The target is an RNA polymerase sigma-70 factor from Pedobacter, possibly just one domain of it. Sigma factors direct bacterial RNA polymerase to promoters.

Target sequence: MDCQTDEQLTGLIREGNVFAFKALYNRYGNLLFVYISKSLHDQDDAQDIVQEVFAQLWNSRESLNITTSVSSYLYASVRNKMIDLTRRNGLHKKYLEKLDTFEADNIMADHLVREKQLAALIEKEIDALPIKMREVFLLSRSSDLSHQEISDQLGLQKQTVRSHIKRALKILRLKF

Starting minibinder, 64 residues: QKPSFIEMAVSGLLMFRFYAEKYGLSDDSAEDFYKEYMKNRGYDPDSKDGRKAIRDFFFVKEIL

This is the structural model for those sequences.
Amino acid sequence: MDCQTDEQLTGLIREGNVFAFKALYNRYGNLLFVYISKSLHDQDDAQDIVQEVFAQLWNSRESLNITTSVSSYLYASVRNKMIDLTRRNGLHKKYLEKLDTFEADNIMADHLVREKQLAALIEKEIDALPIKMREVFLLSRSSDLSHQEISDQLGLQKQTVRSHIKRALKILRLKF
Amino acid sequence: QKPSFIEMAVSGLLMFRFYAEKYGLSDDSAEDFYKEYMKNRGYDPDSKDGRKAIRDFFFVKEIL
């Protein structure tokens, strides 16, 4: 199950395959949790949302029709549930106690492929930075150079180097 | 299949946050945690590549 594509897993899930469902949950569960934890201060609510997304996916499996990538569908689904939760308050705390030990051990082993996808998205957003900002940011990341040494090497003022790094991080934080 | 430093940083951050919540680890322990994570995967944290990997870890930690 771990070597199958997301689309292969969702096809098997549509047919009622519990192992494919478990594999998809293990692949995405912690990544989705990390994603929405930036917006929620309550980790119980974050875990509730992830559980609700997968419960809904399973319950509606026979009519499952994902027209985007599976990852885009899952990320949109947790965002939509987060919006719904802010209107309801606290409804799903009861389900948090069931998930903790099983997911921890299996998620760490099974999520390497999905972590590769998240890393690729991060690299893509770095590559999309304005060219001078990207140049400064990559140099600060790849070397032990001080901001002064970067400024000397690139022919920039030190304040410009600091500004580029600060703005690059701000842009990237907003994307994730 | 050898992960990139960004891939390794994402994986290490997720593991740190799980154990930090479970065992009450402070955010101050993240660097020491990631150094141990790297050693277990055959990387020397004190090497030039190890320092780059640690910078990538803190970059990823800041944006995620």

The site is mostly helical, with hydrophobic target residues such as L118, I122, I126, F137 and L172 bordered by charged ones, including E115, R141, D144 and R173. The binder meets it through helix 1, helix 3 and its final residue. All structures and binding changes here are computed predictions, not measurements. Each candidate is built on, and compared with, the best design so far, called the incumbent.

## Candidate 1: V10L

Binder V10, in helix 1, rests against target E115, L118 and A119. With V10L in place, the binder is predicted to outperform the starting design, and it becomes the incumbent. The pose shifts, and L10 keeps target L118 and A119 while trading E115 for I122. The longer side chain probably reaches further into the hydrophobic patch.

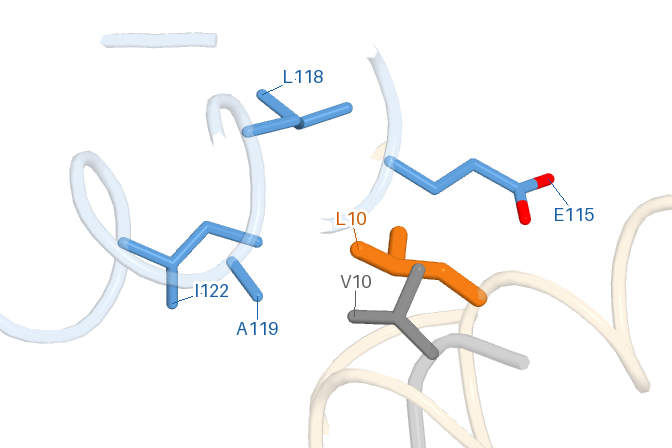
V10L among target E115, L118, A119 and I122, with the old side chain gray, the new one orange and target residues blue. Each close-up shows one of several predicted models, with close polar atoms joined by dashes; the text counts only contacts that most of the models share.

## Candidate 2: L14N

Binder L14, in helix 1, lies against target M108. The prediction suggests that L14N leaves recognition of the target about the same, so the incumbent stays. In a shifted pose, N14 hydrogen-bonds to target E115, while binder S11 loses its bond to that residue. The gains and losses may cancel.

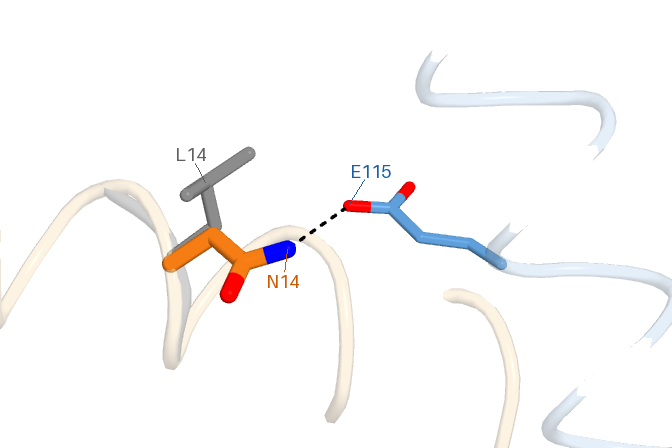
L14N beside target E115, with the old binder superposed on the new pose.

## Candidate 3: E21I

Binder E21, in helix 1, has no consistent contact with the target. The predicted call on E21I is reduced binding, and the edit is dropped. I21 finds no lasting partner either. The binder moves and its I6 loses target I122, but the contacts do not clearly explain the decline.

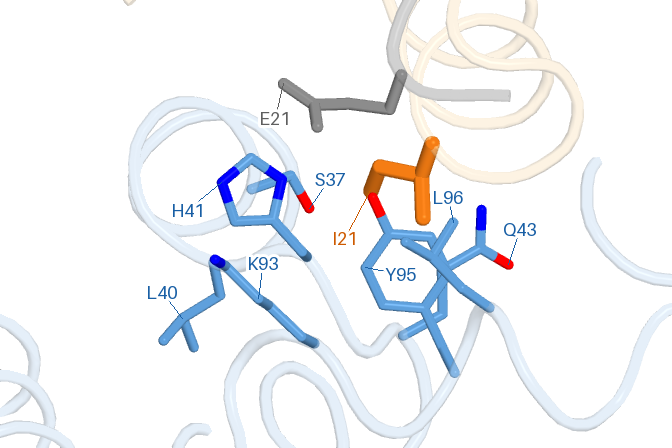
E21I with nearby target residues, including L40, H41, Y95 and L96.

## Candidate 4: E21D

E21D shortens the same unpartnered glutamate and keeps its charge. The computed verdict is a roughly equivalent binder, and the incumbent stays. D21 also sits free of the target. Binder I6 and L10 both lose target I122 as the pose shifts, so losing that contact is unlikely to explain the E21I result alone.

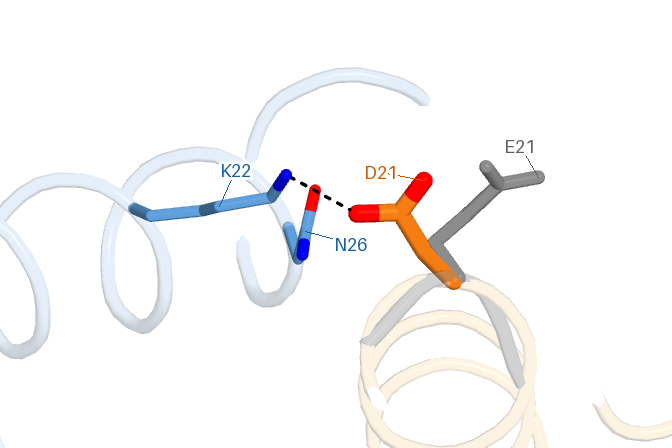
E21D near target K22 and N26, with the old binder superposed on the new pose.

## Candidate 5: D56E

Binder D56, in helix 3, leans on target R141 and forms a salt bridge with it. With D56E in place, the binder is predicted to underperform the incumbent, so aspartate stays. E56 keeps the bridge, but its extra methylene brings the carboxylate near target E123. Repulsion between these acids is the likely cost.

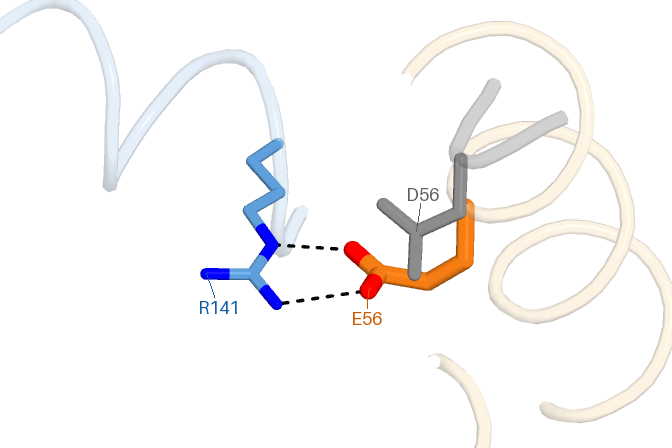
D56E beside target R141.

## Candidate 6: I6L

Binder I6, in helix 1, contacts target A119, I122 and R141. Modelling suggests that I6L makes little difference to recognition, and it is not kept. L6 holds target A119 and I122 and exchanges R141 for E123. Either hydrophobic shape appears to fit.

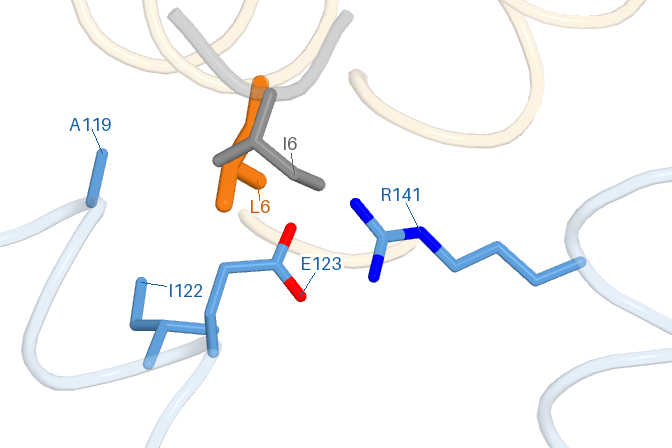
I6L among target A119, I122, E123 and R141.

## Candidate 7: I6D/E21T/D56E

These edits replace binder I6, which contacts target A119, I122 and R141, the unpartnered binder E21, and binder D56, which pairs with target R141. The predicted call is greatly reduced binding, and the candidate is discarded. No reliable pose emerges. An acid on a hydrophobic patch is plausibly costly, and D56E is unfavorable alone, but the effects cannot be separated.

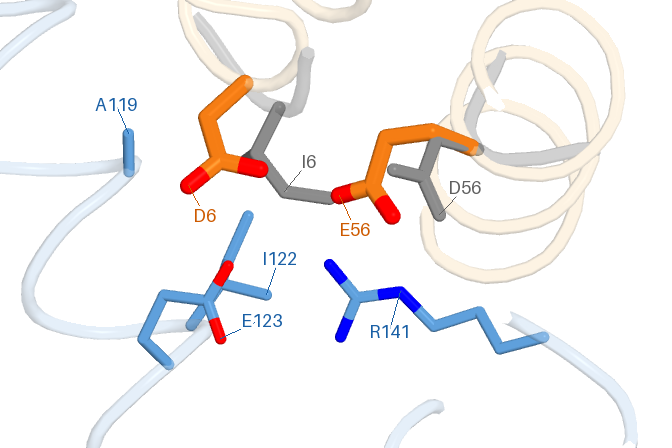
I6D and D56E near target A119, I122, E123 and R141, with the variant placed on the earlier design's pose.

## Candidate 8: M8L/F18P/D56R

Binder M8 and F18, in helix 1, make no regular target contact, while binder D56 pairs with target R141. The computed verdict is a severely impaired binder, and the incumbent stays. The complex cannot be placed with confidence. Proline may disrupt helix 1, and R56 would face another arginine, though neither edit is tested alone.

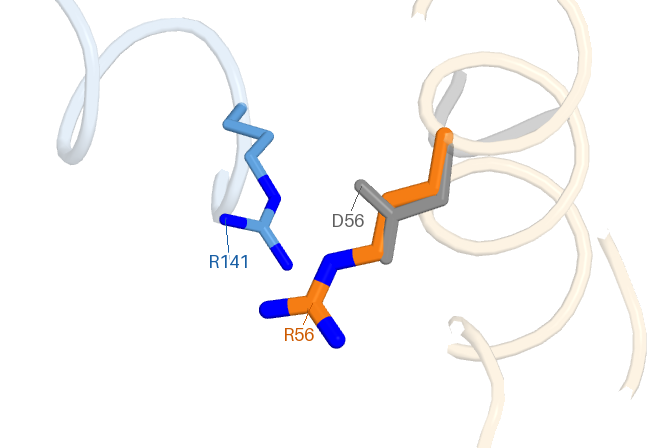
D56R beside target R141, with the variant placed on the earlier design's pose.

## Candidate 9: F59M

Binder F59, in helix 3, nestles among target I122, I126, F137, L169 and L172. With F59M in place, the binder is predicted to outperform the incumbent and replaces it, now carrying V10L/F59M. M59 retains only target I126 and F137, and the shifted pose brings binder I6 against target E123. Flexible methionine may fit more easily than a rigid ring, although the contacts alone do not explain the gain.

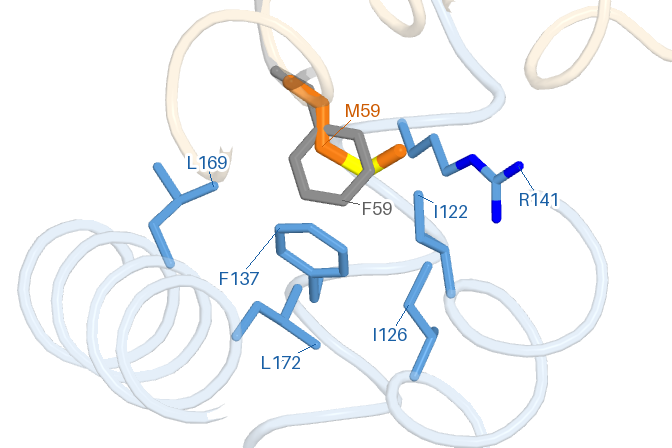
F59M among target I122, I126, F137, R141, L169 and L172.

## Candidate 10: I63L

Binder I63, in helix 3, sits against target I122 and L172. The prediction suggests that I63L hinders recognition, so isoleucine stays. The pose moves, and L63 keeps target L172 but trades I122 for R173. Isoleucine's branching near the backbone may suit this hydrophobic surface better.

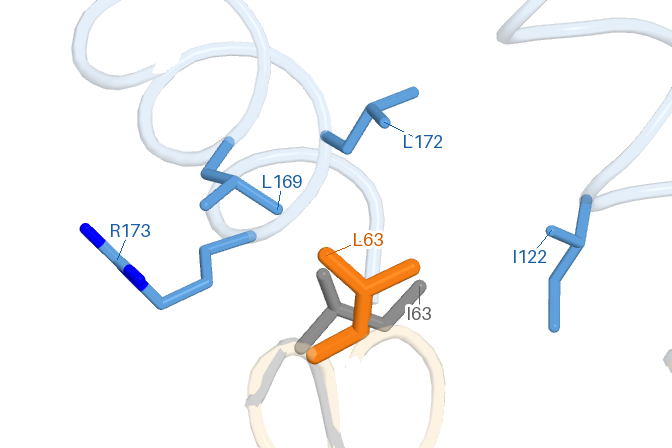
I63L near target I122, L169, L172 and R173, with the old binder superposed on the new pose.

## Candidate 11: S4L/E21K/K22G

Binder S4, in a loop, grazes target A119. In helix 1, binder E21 now touches target H41, and binder K22 touches target L96. The predicted call is much weaker binding, and the edits are dropped. In the altered pose, none of the new residues holds a target contact. Lost packing, charge reversal or a helix loosened by glycine could each contribute.

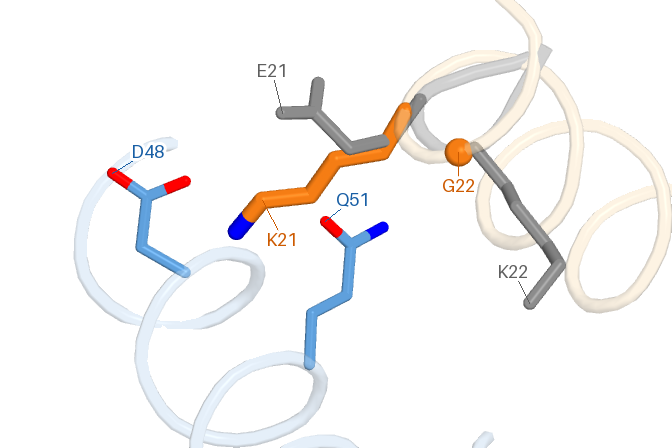
E21K and K22G near target D48 and Q51, with the old binder superposed on the new pose.

## Candidate 12: L14N/Y19S/E21M

In helix 1, binder L14 contacts target M108 and H111, binder Y19 brushes target T101, and binder E21 touches target H41. The computed verdict is an improved binder, and all three edits join the new incumbent.

The pose shifts and helix 1 finds different partners. Binder N14 lies against target N26 and N30 and hydrogen-bonds to their backbone. Binder M21 settles against target F21, Q51 and F54, while S19 has no stable contact. Binder R17 also gains a hydrogen bond to target Q47.

An amide suits exposed backbone and methionine suits aromatic rings, which may explain the gain. L14N alone is about neutral on an earlier incumbent, however, and the other edits are never isolated, so credit belongs to the combination.

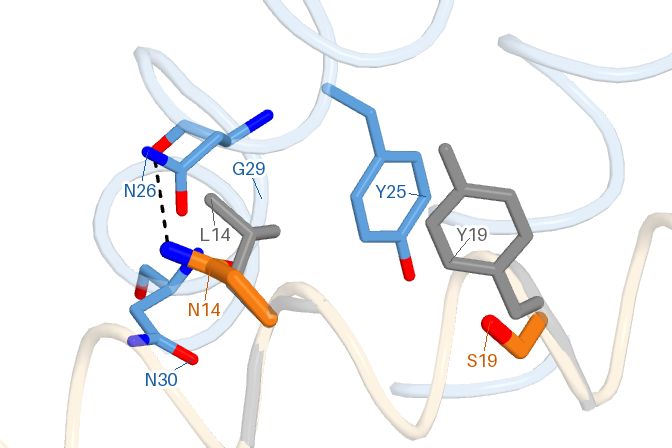
L14N and Y19S near target Y25, N26, G29 and N30, with the old binder superposed on the new pose.

## Candidate 13: V60W

Binder V60, in helix 3, has no persistent target contact. With V60W in place, the binder is predicted to fall far below the incumbent, so valine stays. There is no dependable pose to inspect. The bulky indole may crowd the interface or disturb the binder's own fold.

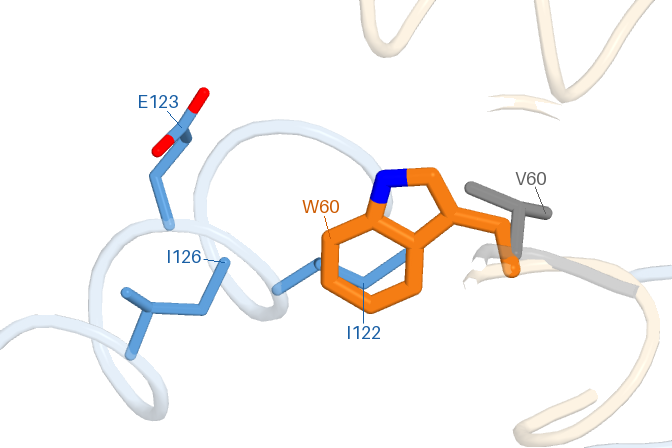
V60W near target I122, E123 and I126, with the variant placed on the earlier design's pose.

## Candidate 14: L64K

Binder L64, the C-terminal residue, rests on target N30, F33 and F176. Modelling suggests that L64K badly hinders recognition, and it is discarded. The binding pose becomes uncertain. A charged lysine is probably a poor substitute for leucine against these aromatic rings.

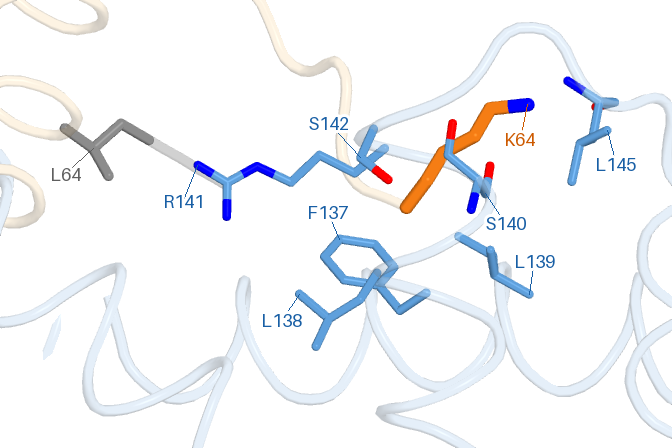
L64K with target residues F137 through S142 and L145, with the variant placed on the earlier design's pose.

## Candidate 15: E7L

Binder E7, in helix 1, lies against target K116. The predicted call on E7L is reduced binding, and the incumbent stays. L7 touches target E115, K116 and A119, but the pose shifts, costing binder L10 its backbone hydrogen bond to target N30 and binder N14 its hold on target N26. Those losses, and removing an acid near a lysine, may outweigh the added packing.

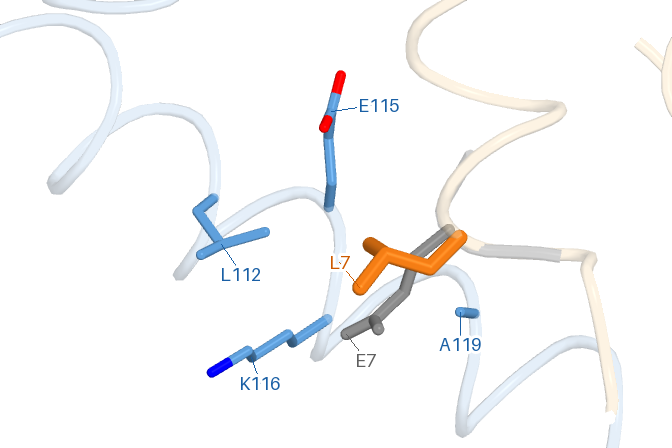
E7L near target L112, E115, K116 and A119, with the old binder superposed on the new pose.

## Candidate 16: E62R

Binder E62, in helix 3, contacts target L169 and forms a salt bridge with target R173. The computed verdict on E62R is a roughly equivalent binder, so the edit is not kept. R62 still touches target L169, and a backbone hydrogen bond to R173 replaces the bridge. The charge pairing appears dispensable, perhaps because either long side chain can supply the packing.

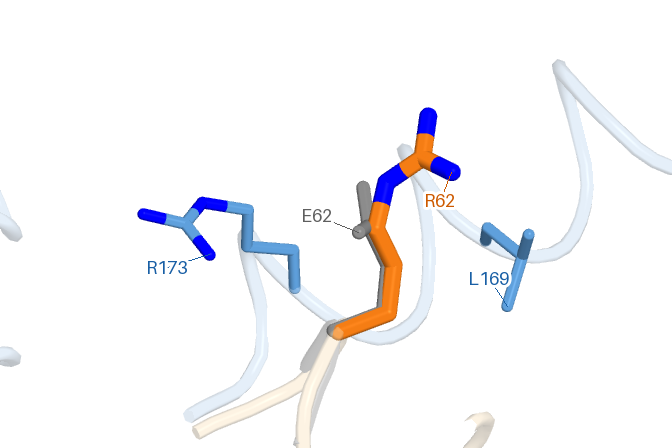
E62R beside target L169 and R173.

## What the predictions favor

The best design is candidate 12, carrying V10L/L14N/Y19S/E21M/F59M. It is predicted to bind far better than the start, with a confidently modelled interface.

Final sequence: QKPSFIEMALSGLNMFRFSAMKYGLSDDSAEDFYKEYMKNRGYDPDSKDGRKAIRDFFMVKEIL

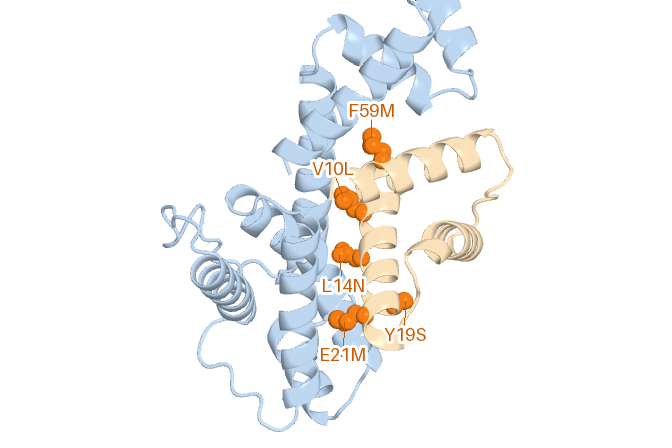
The final complex, with the target pale blue, the binder pale orange and side chains that differ from the start as orange spheres.

The predictions favor well-fitted nonpolar side chains on the target's hydrophobic surface. On the binder, that means leucine at 10 against target L118 and I122, methionine at 59 against target I126 and F137, isoleucine at 63 against target I122 and L172, and leucine at 64 against target F33 and F176. Position 6 accepts isoleucine or leucine. Binder N14 and M21, supported only in combination with S19, extend the interface to target N26, N30, F21 and F54.

Among the charged positions, the predictions favor a short acid at binder 56 for target R141 and glutamate over leucine at binder 7, while 62 tolerates either charge. Binder R51 and R55 pair with target D144 but remain untested. The changes to avoid are a longer acid at 56, leucine at 63, tryptophan at 60 and lysine at 64. An acid at 6, arginine at 56, and proline or glycine in helix 1 are also suspect, though they appear only alongside other edits.